Student: What is the target, and where does the binder sit on it?

Tutor: It is an SRPBCC domain-containing protein from Geobacteraceae, possibly one domain of the full protein. The site is a largely hydrophobic surface formed by a helix and neighbouring loops and strands. Every structure and binding outcome here is predicted rather than measured.

Student: The target sequence is: MAELTTEITLDAPVERIWQLLTDFGLYPEWNPLFTKATGPVNPGERFDLVVKLPGMDPFPIKPVLQEAEPKSRLSWQSSMISSVVLSWTFCYELHCLSSERLRITQRSLFKGLLSPLFTFAMKKPVTDGMNSLNDALKRWGEKGNVSCMKC

The starting binder, a nanobody, is: EVQLVESGGRLVRTGGSLRLSCAASGFTDDDYVIGWFRQAPGKEREVVAAIARSRDLTTHASFVKGRFTISRDNAKNTVYLQMNSLKPEDTAVYYCAAIDLFPSGGRFLPTYWGQGTQVTVSS

Structure prediction before any mutation:
């Protein structure tokens, strides 16, 4: 079992960031790590996700959403090959610092027979992808650049 | 192209031992994992054990712990599965598979399978 984490502080209200994270239809507009997401944002349900790690072709996965605690925590888990071989749990944790400032922690947790080798091999691409997501959250969340076409 | 050829499967008695071999070739780098999988009739394929090609890292499924041991001989590009204390429940087709953890071509976790070798454990 191995865990990769990143952290960023944003000057944005948590409501805006939560909407950005949960509006799967907008992911292609802003999210460099998860370039497309389709399906329900309901715990226990499966959705479609396209992952783009630096230096790799985009690849599809079908994770199960695990947590969607409003303005606090969004997480999912996907099996790679099989859950015994490798699974990936991804989590956003939102921590309000004030009405206009929050800290976001991203966590990637890998489990299974291959997790020590996979984590060793993929630490840099995964961390770089998570940091690219942080940069996009700062750019889109702080500027209010999220489209209101569906608001 | 990665090619895997299993050998060594045969009929053995309960309590017996058997060593399976997986001759592997065509790797583009050292960043593969070689695994043994098995599939009994009417059941899904399950992982038995895996070993890294470039590191001293092995894993075994809990149902074979203490009975089966995966190992490698890099000079021969061969991975072995030593199977001891065999039970009728171990009867299956055993497959060798290579999993590319760092594909330069961008595909995620490409997996290459051998043809399989039959192991039958009689009572």
């Amino acid at each position: 079992m191995a865990e990769l984490t990143t952290e960023i502080t944003l000057d944005a209200p948590v409501e805006r960031i939560w909407q950005l994270l949960t509006d799967f239809g907008l992911y292609p507009e802003w999210n460099p790590l998860f370039t497309k997401a389709t399906g329900p944002v309901n715990p226990g349900e499966r959705f479609d996700l396209v992952v783009k790690l630096p230096g790799m072709d985009p690849f599809p996965i079908k994770p199960v959403l695990q947590e969607a605690e409003p303005k606090s925590r969004l997480s999912w888990q996907s099996s790679m090959i099989s859950s015994v071989v490798l699974s990936w749990t991804f989590c956003y944790e939102l921590h309000c610092l004030s009405s206009e400032r929050l800290r976001i922690t991203q966590r990637s947790l890998f489990k299974g027979l291959l997790s020590p080798l996979f984590t060793f091999a993929m630490k840099k691409p995964v961390t770089d992808g998570m940091n690219s997501l942080n940069d996009a959250l700062k750019r889109w969340g702080e500027k209010g650049n999220v489209s209101c076409m569906k608001c | 192209e990665v090619q895997l050829v299993e050998s060594g499967g045969r009929l053995v008695r309960t309590g017996g031992s058997l060593r399976l071999s997986c001759a592997a070739s065509g790797f583009t780098d050292d960043d593969y994992v070689i695994g043994w999988f098995r599939q009994a009739p009417g059941k899904e394929r399950e992982v038995v054990a895996a070993i890294a090609r470039s590191r001293d890292l092995t894993t075994h499924a809990s149902f074979v712990k203490g009975r089966f041991t995966i190992s490698r001989d890099n000079a021969k590009n061969t991975v072995y599965l030593q199977m001891n204390s065999l039970k009728p429940e171990d009867t299956a087709v055993y497959y060798c598979a290579a999993i590319d953890l760092f594909p330069s071509g961008g595909r995620f976790l490409p997996t290459y399978w051998g043809q399989g070798t039959q192991v039958t454990v009689s009572s």

How do they meet?

Tutor: Numbering runs sequentially along each chain, with no antibody scheme. The binder's V33 in CDR1 and A52, R55, L57 and T59 in CDR2 cover the target stretch from L113 to F120. Framework residue V47 meets target V85 and L113, while CDR3 lies against target F59, M80, I81 and the helix.

Student: What does the binder substitution G106->L do to the strength of the complex?

Tutor: It is predicted to weaken it. G106 in CDR3 only grazes target M56 and D57, and the mutant has no reliable pose from which to read new contacts. The loop may need glycine's small size or flexibility. The start remains the running best.

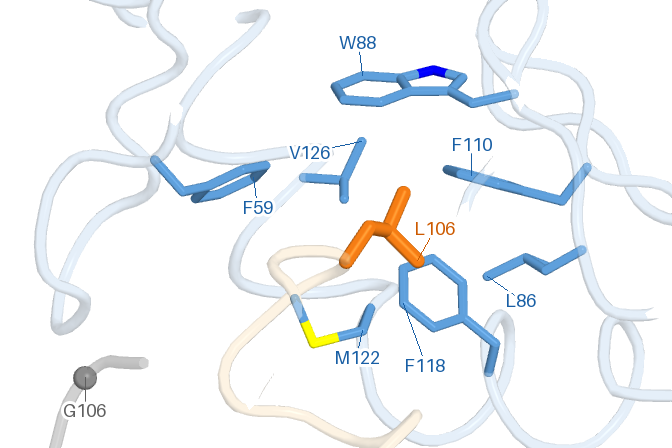
G106->L is laid onto the earlier pose, with the old residue gray, the new one orange and target residues including F59, W88 and F118 blue. Here and below, any dashes link polar atoms that lie close in one sampled model; the text counts only contacts that most of the models share.

Student: Is T59->S with L109->I a favourable change for binding?

Tutor: It is neutral in the prediction, so neither is kept. S59 in CDR2 rests on target L113 as threonine does, and adds a hydrogen bond to its backbone. I109 in CDR3 retains leucine's contacts with target M80 and F118. Both substitutions conserve the chemistry, which probably explains the tolerance.

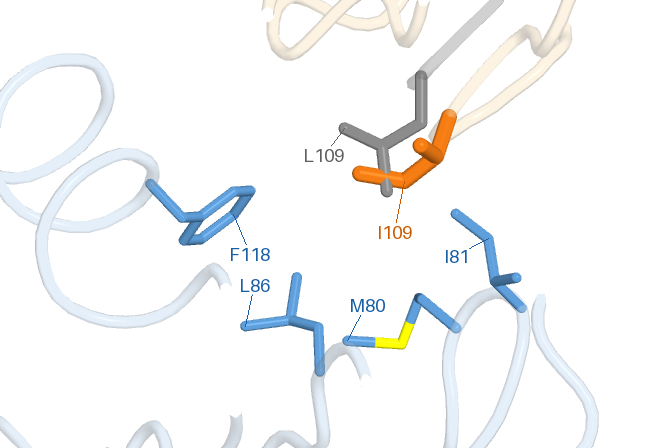
L109->I is shown with target M80, I81, L86 and F118.

Student: So if I introduce G105->Y and F108->D, does binding go down?

Tutor: Yes, predicted binding drops. In the start, G105 brushes target D57, while F108, also in CDR3, packs against target F59, M80 and F118. The mutant cannot be placed confidently. A charge among those nonpolar residues could be costly, as could a ring replacing glycine, but the effects are not separated.

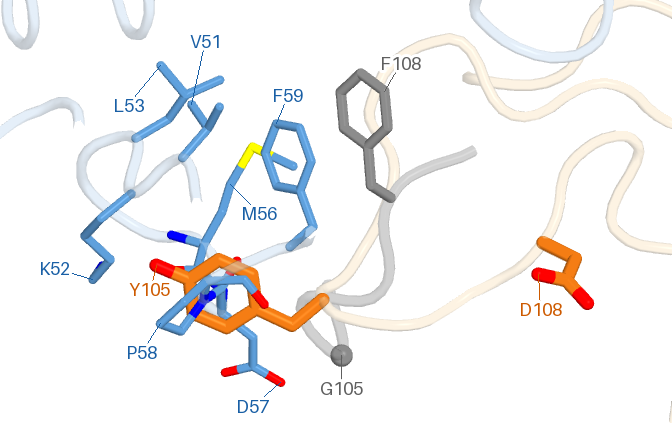
G105->Y and F108->D are laid onto the earlier pose near target M56, D57, P58 and F59.

Student: Is binding preserved, improved or reduced following G106->R and T111->S?

Tutor: Reduced, by prediction. Beforehand, these CDR3 residues make only glancing contacts, G106 with target M56 and D57, and T111 with target I81. The mutant's pose is uncertain. The resemblance to G106->L suggests trouble with bulk at 106, though the serine may contribute.

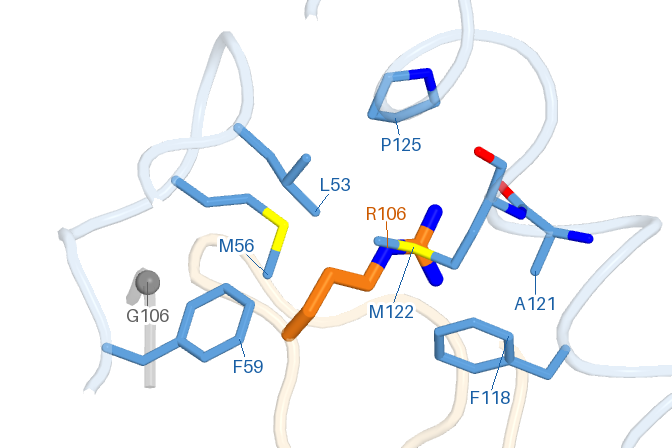
G106->R is laid onto the earlier pose near target M56, F59, F118 and M122.

Student: Does A52->L make the association less stable?

Tutor: No, the modelled association becomes far more stable, and this mutant is now the running best. A52 in CDR2 touches target L117, whereas leucine reaches target F120. Binder F102 also gains contact with target P125. The longer nonpolar side chain probably fills space against the helix that alanine leaves empty.

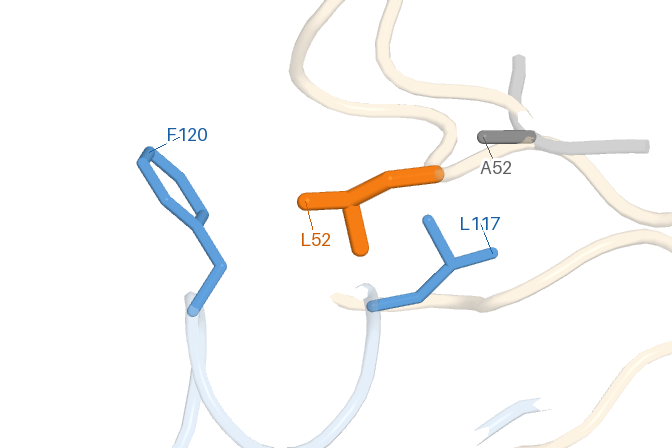
A52->L is shown with target L117 and F120.

Student: Is L101->I with G105->N likely to make the binder stickier?

Tutor: No, it is predicted to be less sticky. L101 in CDR3 contacts target F118; isoleucine keeps that and adds target A121, while binder V33 also reaches F118. However, in the running best the G105 backbone hydrogen-bonds to target D57, which asparagine merely skims. Losing that bond or glycine's flexibility may outweigh the extra packing.

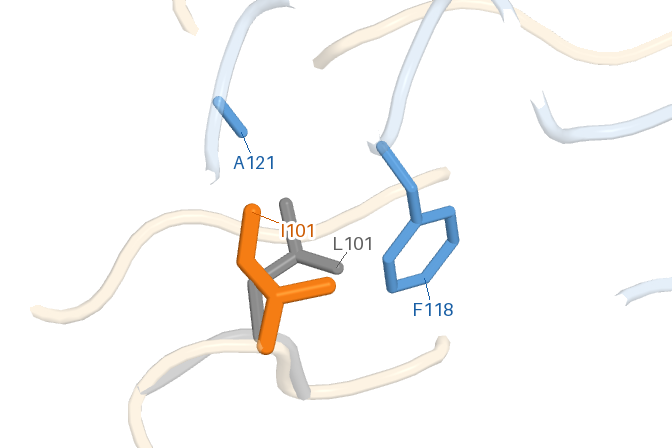
L101->I is shown with target F118 and A121.

Student: What do L52->A and R55->A do to the strength of the complex?

Tutor: They weaken the computed complex greatly. Position 52 retreats from target F120 to L117, while A55 still touches F120 as arginine does. Since leucine alone gives a large gain, its removal is the likely main cause.

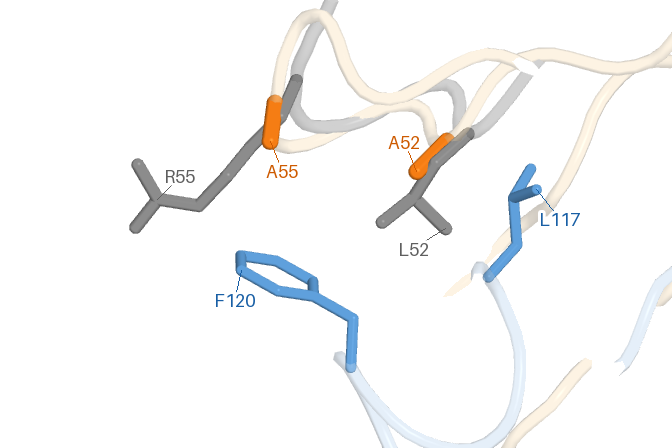
L52->A and R55->A are shown with target L117 and F120.

Student: Could you say whether R107->Q is favourable for binding?

Tutor: It is predicted to be neither favourable nor harmful, and is not kept. Both side chains at this CDR3 position hardly meet target F59, so the positive charge seems dispensable.

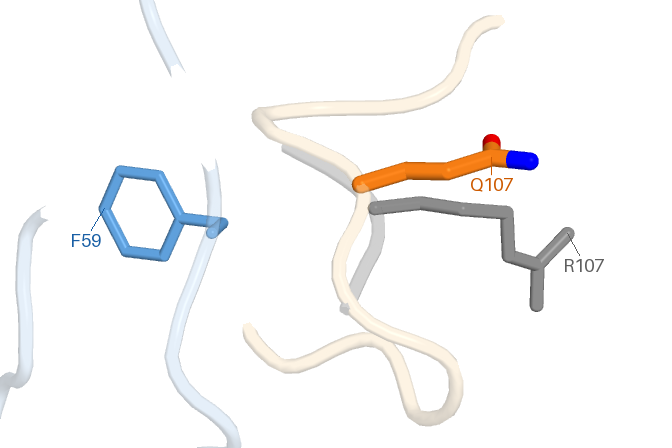
R107->Q is shown with target F59.

Student: If I introduce T58->F and R107->G, does binding go down?

Tutor: Yes, it is expected to drop. Before and after, position 58 in CDR2 only grazes target L117, and 107 only grazes target F59. Binder L52 gains contact with L117, but T59 loses the hydrogen bond it makes to the target L113 backbone in the running best. The ring might shift CDR2, or glycine might loosen CDR3.

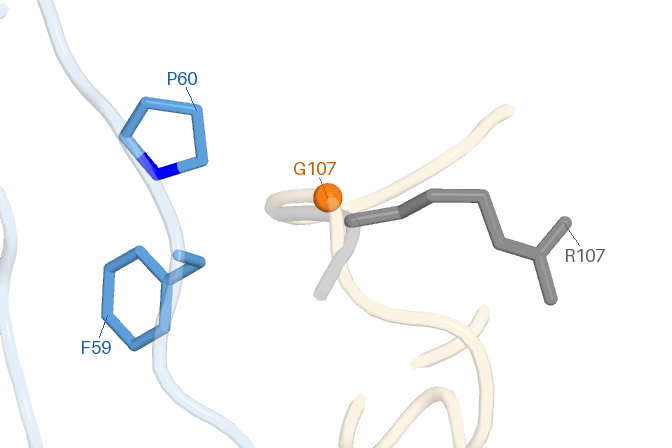
R107->G is shown with target F59 and P60.

Student: Following F108->W and T111->S, is binding preserved, improved or reduced?

Tutor: Predicted binding is reduced. F108 lies against target F59, I61 and M80; tryptophan gives up I61 but adds target W88, F110, F118 and M122. S111 loses threonine's faint touch on target I81. Although binder T59 gains target L114, G105 loses its bond to target D57, and L109 leaves M80 and F118. The bigger ring may win its contacts by displacing the rest of the loop.

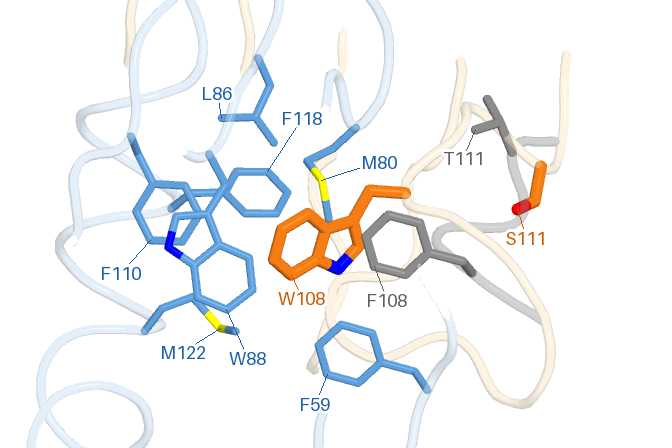
F108->W and T111->S are shown with the old binder laid onto the new pose, near target F59, M80, W88 and F118.

Student: Do G105->A and G106->S make the association less stable?

Tutor: Yes, it is modelled as less stable. The backbone hydrogen bond from 105 to target D57 fades to a slight touch. S106 still skims target P58, F59 and P60, but no longer D57. Even these small side chains may restrict a backbone shape that glycine allows.

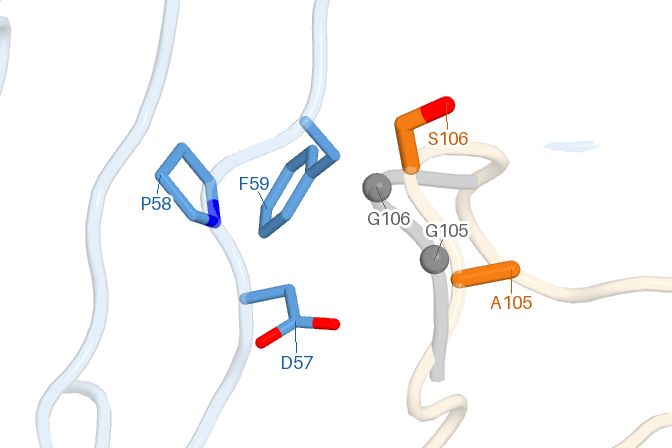
G105->A and G106->S are shown with target D57, P58 and F59.

Student: Are L52->W and L57->I likely to make the binder stickier?

Tutor: No, far less sticky, according to the prediction. Position 52 moves from target F120 to A121, and 57 keeps F120 but loses target L117. In CDR3, P103 gains target F59, but F102 leaves target P125 and G105 loses its bond to target D57. Tryptophan may be too bulky beside the helix, though isoleucine's branching could also matter.

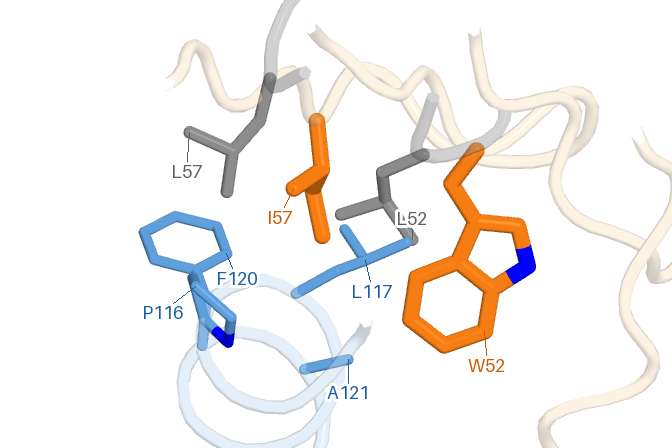
L52->W and L57->I are shown with target P116, L117, F120 and A121.

Student: What do S104->R and L109->F do to the strength of the complex?

Tutor: They are predicted to weaken it. Position 104 in CDR3 scarcely meets target D57 either way. F109 adds target I81 and L86 to leucine's M80 and F118, while binder L52 gains target L117 and P103 gains target F59. But binder F102 trades target M122 and P125 for G55, and G105 loses its bond to D57. The added bulk may rearrange CDR3 unfavourably.

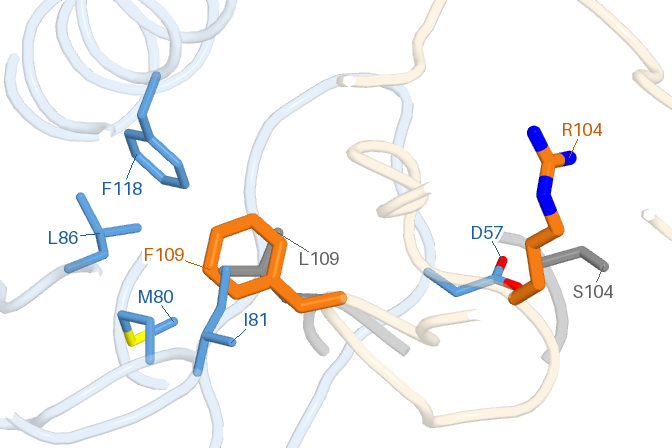
S104->R and L109->F are shown with target D57, M80, I81, L86 and F118.

Student: Is R55->A with F102->R a favourable change?

Tutor: Yes, it is favourable for predicted binding, and both join L52 in the running best. A55 retains contact with target F120. F102 lies against target M56, A121, M122 and P125; arginine keeps only M56 but hydrogen-bonds to the target G55 backbone. Binder L52 gains target L117 and A121, and P103 gains target F59, though G105 loses its bond to target D57. A long hydrogen-bond donor plausibly suits that target loop, but neither substitution is tested alone.

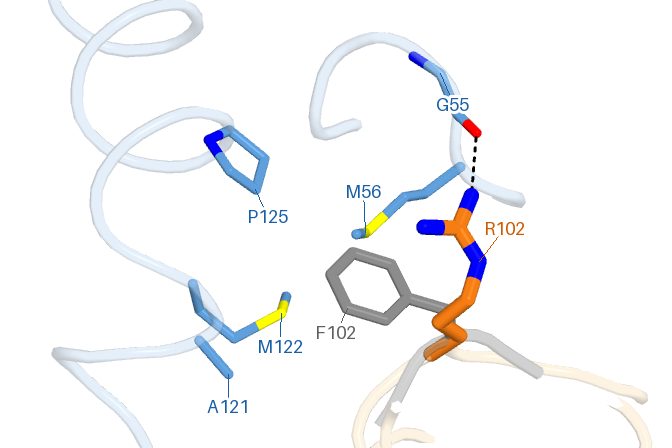
F102->R is shown with target G55, M56, A121, M122 and P125.

Student: So with V33->A and L57->S, does binding go down?

Tutor: Yes, computed binding drops sharply. V33 rests on target L114 and L117, whereas alanine makes no lasting contact. L57 covers target L117 and F120, whereas serine just brushes L117. Binder L52 also loses target A121, although G105 regains its bond to target D57. Together the substitutions probably strip too much nonpolar cover from the helix.

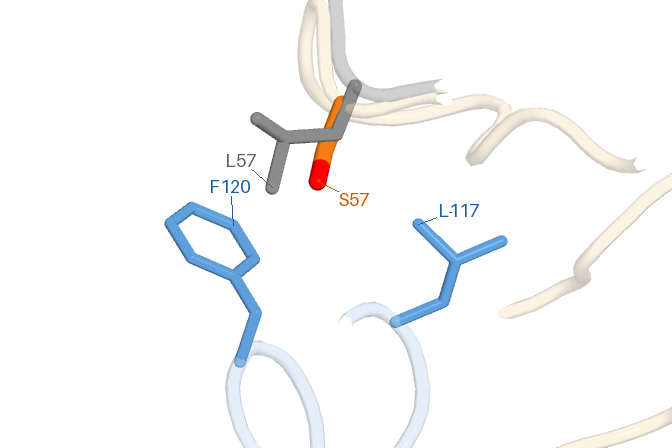
L57->S is shown with target L117 and F120.

Student: Is binding preserved, improved or reduced following T58->V?

Tutor: Preserved in the prediction, so the running best keeps threonine. The two side chains have similar shapes and hardly reach target L117, and the hydroxyl appears to matter little.

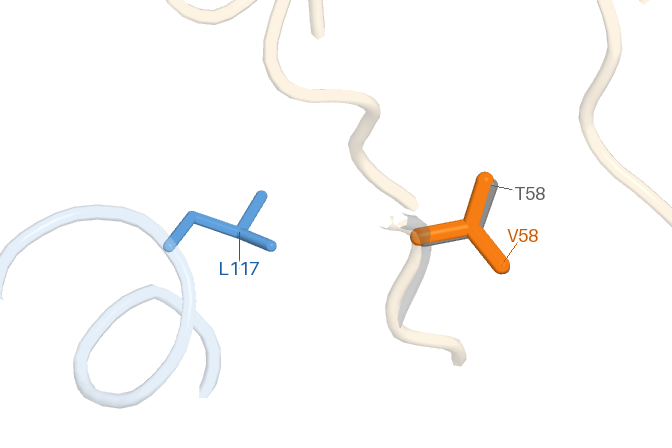
T58->V is shown with target L117.

Student: Do S104->T and F108->P make the association less stable?

Tutor: No, it is predicted to become more stable, making this mutant the running best. T104 grazes target D57 as serine does. P108 keeps target F59 but gives up phenylalanine's contacts with target M80 and F118, and binder R102 loses its packing against target M56. The contacts do not explain the gain. Proline might stiffen CDR3 in a useful shape, but its effect cannot be separated from threonine's.

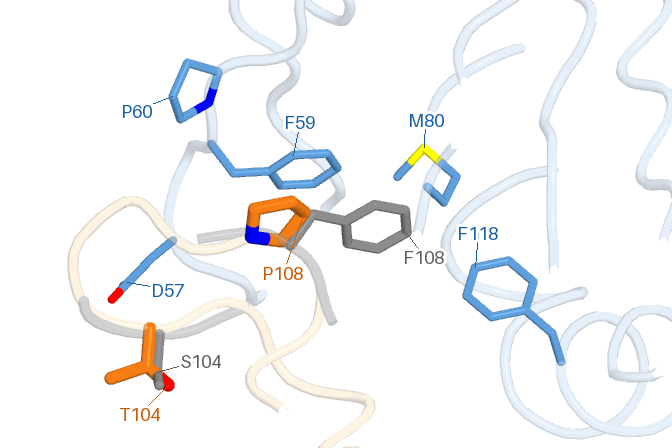
S104->T and F108->P are shown with target D57, F59, P60, M80 and F118.

Student: Which design ranks highest overall?

Tutor: That one, carrying A52->L, R55->A, F102->R, S104->T and F108->P. It ranks far above the start, with a confidently predicted interface. Its sequence is: EVQLVESGGRLVRTGGSLRLSCAASGFTDDDYVIGWFRQAPGKEREVVAAILRSADLTTHASFVKGRFTISRDNAKNTVYLQMNSLKPEDTAVYYCAAIDLRPTGGRPLPTYWGQGTQVTVSS

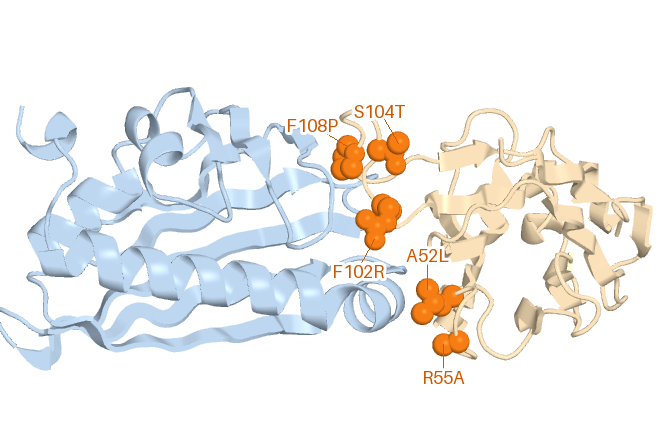
The whole final complex has the target pale blue, the binder pale orange and side chains that differ from the start as orange spheres.

Student: What does this target want from a binder?

Tutor: The predictions favour medium-sized nonpolar side chains against the helix bearing target L114, L117, F118, F120 and A121. Binder L52 has the clearest support, accompanied by V33, L57 and L101, while alanine suffices at 55. Binder V47 and T59 hold target L113, and I99 and L109 cover the patch formed by target M80 and I81.

Near target G55, M56 and F59, they favour a CDR3 with arginine at 102 bonding to the target backbone, prolines at 103 and 108, and glycines at 105 and 106. The support for R102 and P108 comes only from paired substitutions. Peripheral binder positions 58 and 107 tolerate valine and glutamine, respectively.

They disfavour alanine at 52, shrinking 33 and 57 together, and the mutants that replace either glycine or put larger aromatic side chains at 52, 58, 108 or 109. Extra contacts at one position can come at the expense of its neighbours, so judge each substitution across the whole interface.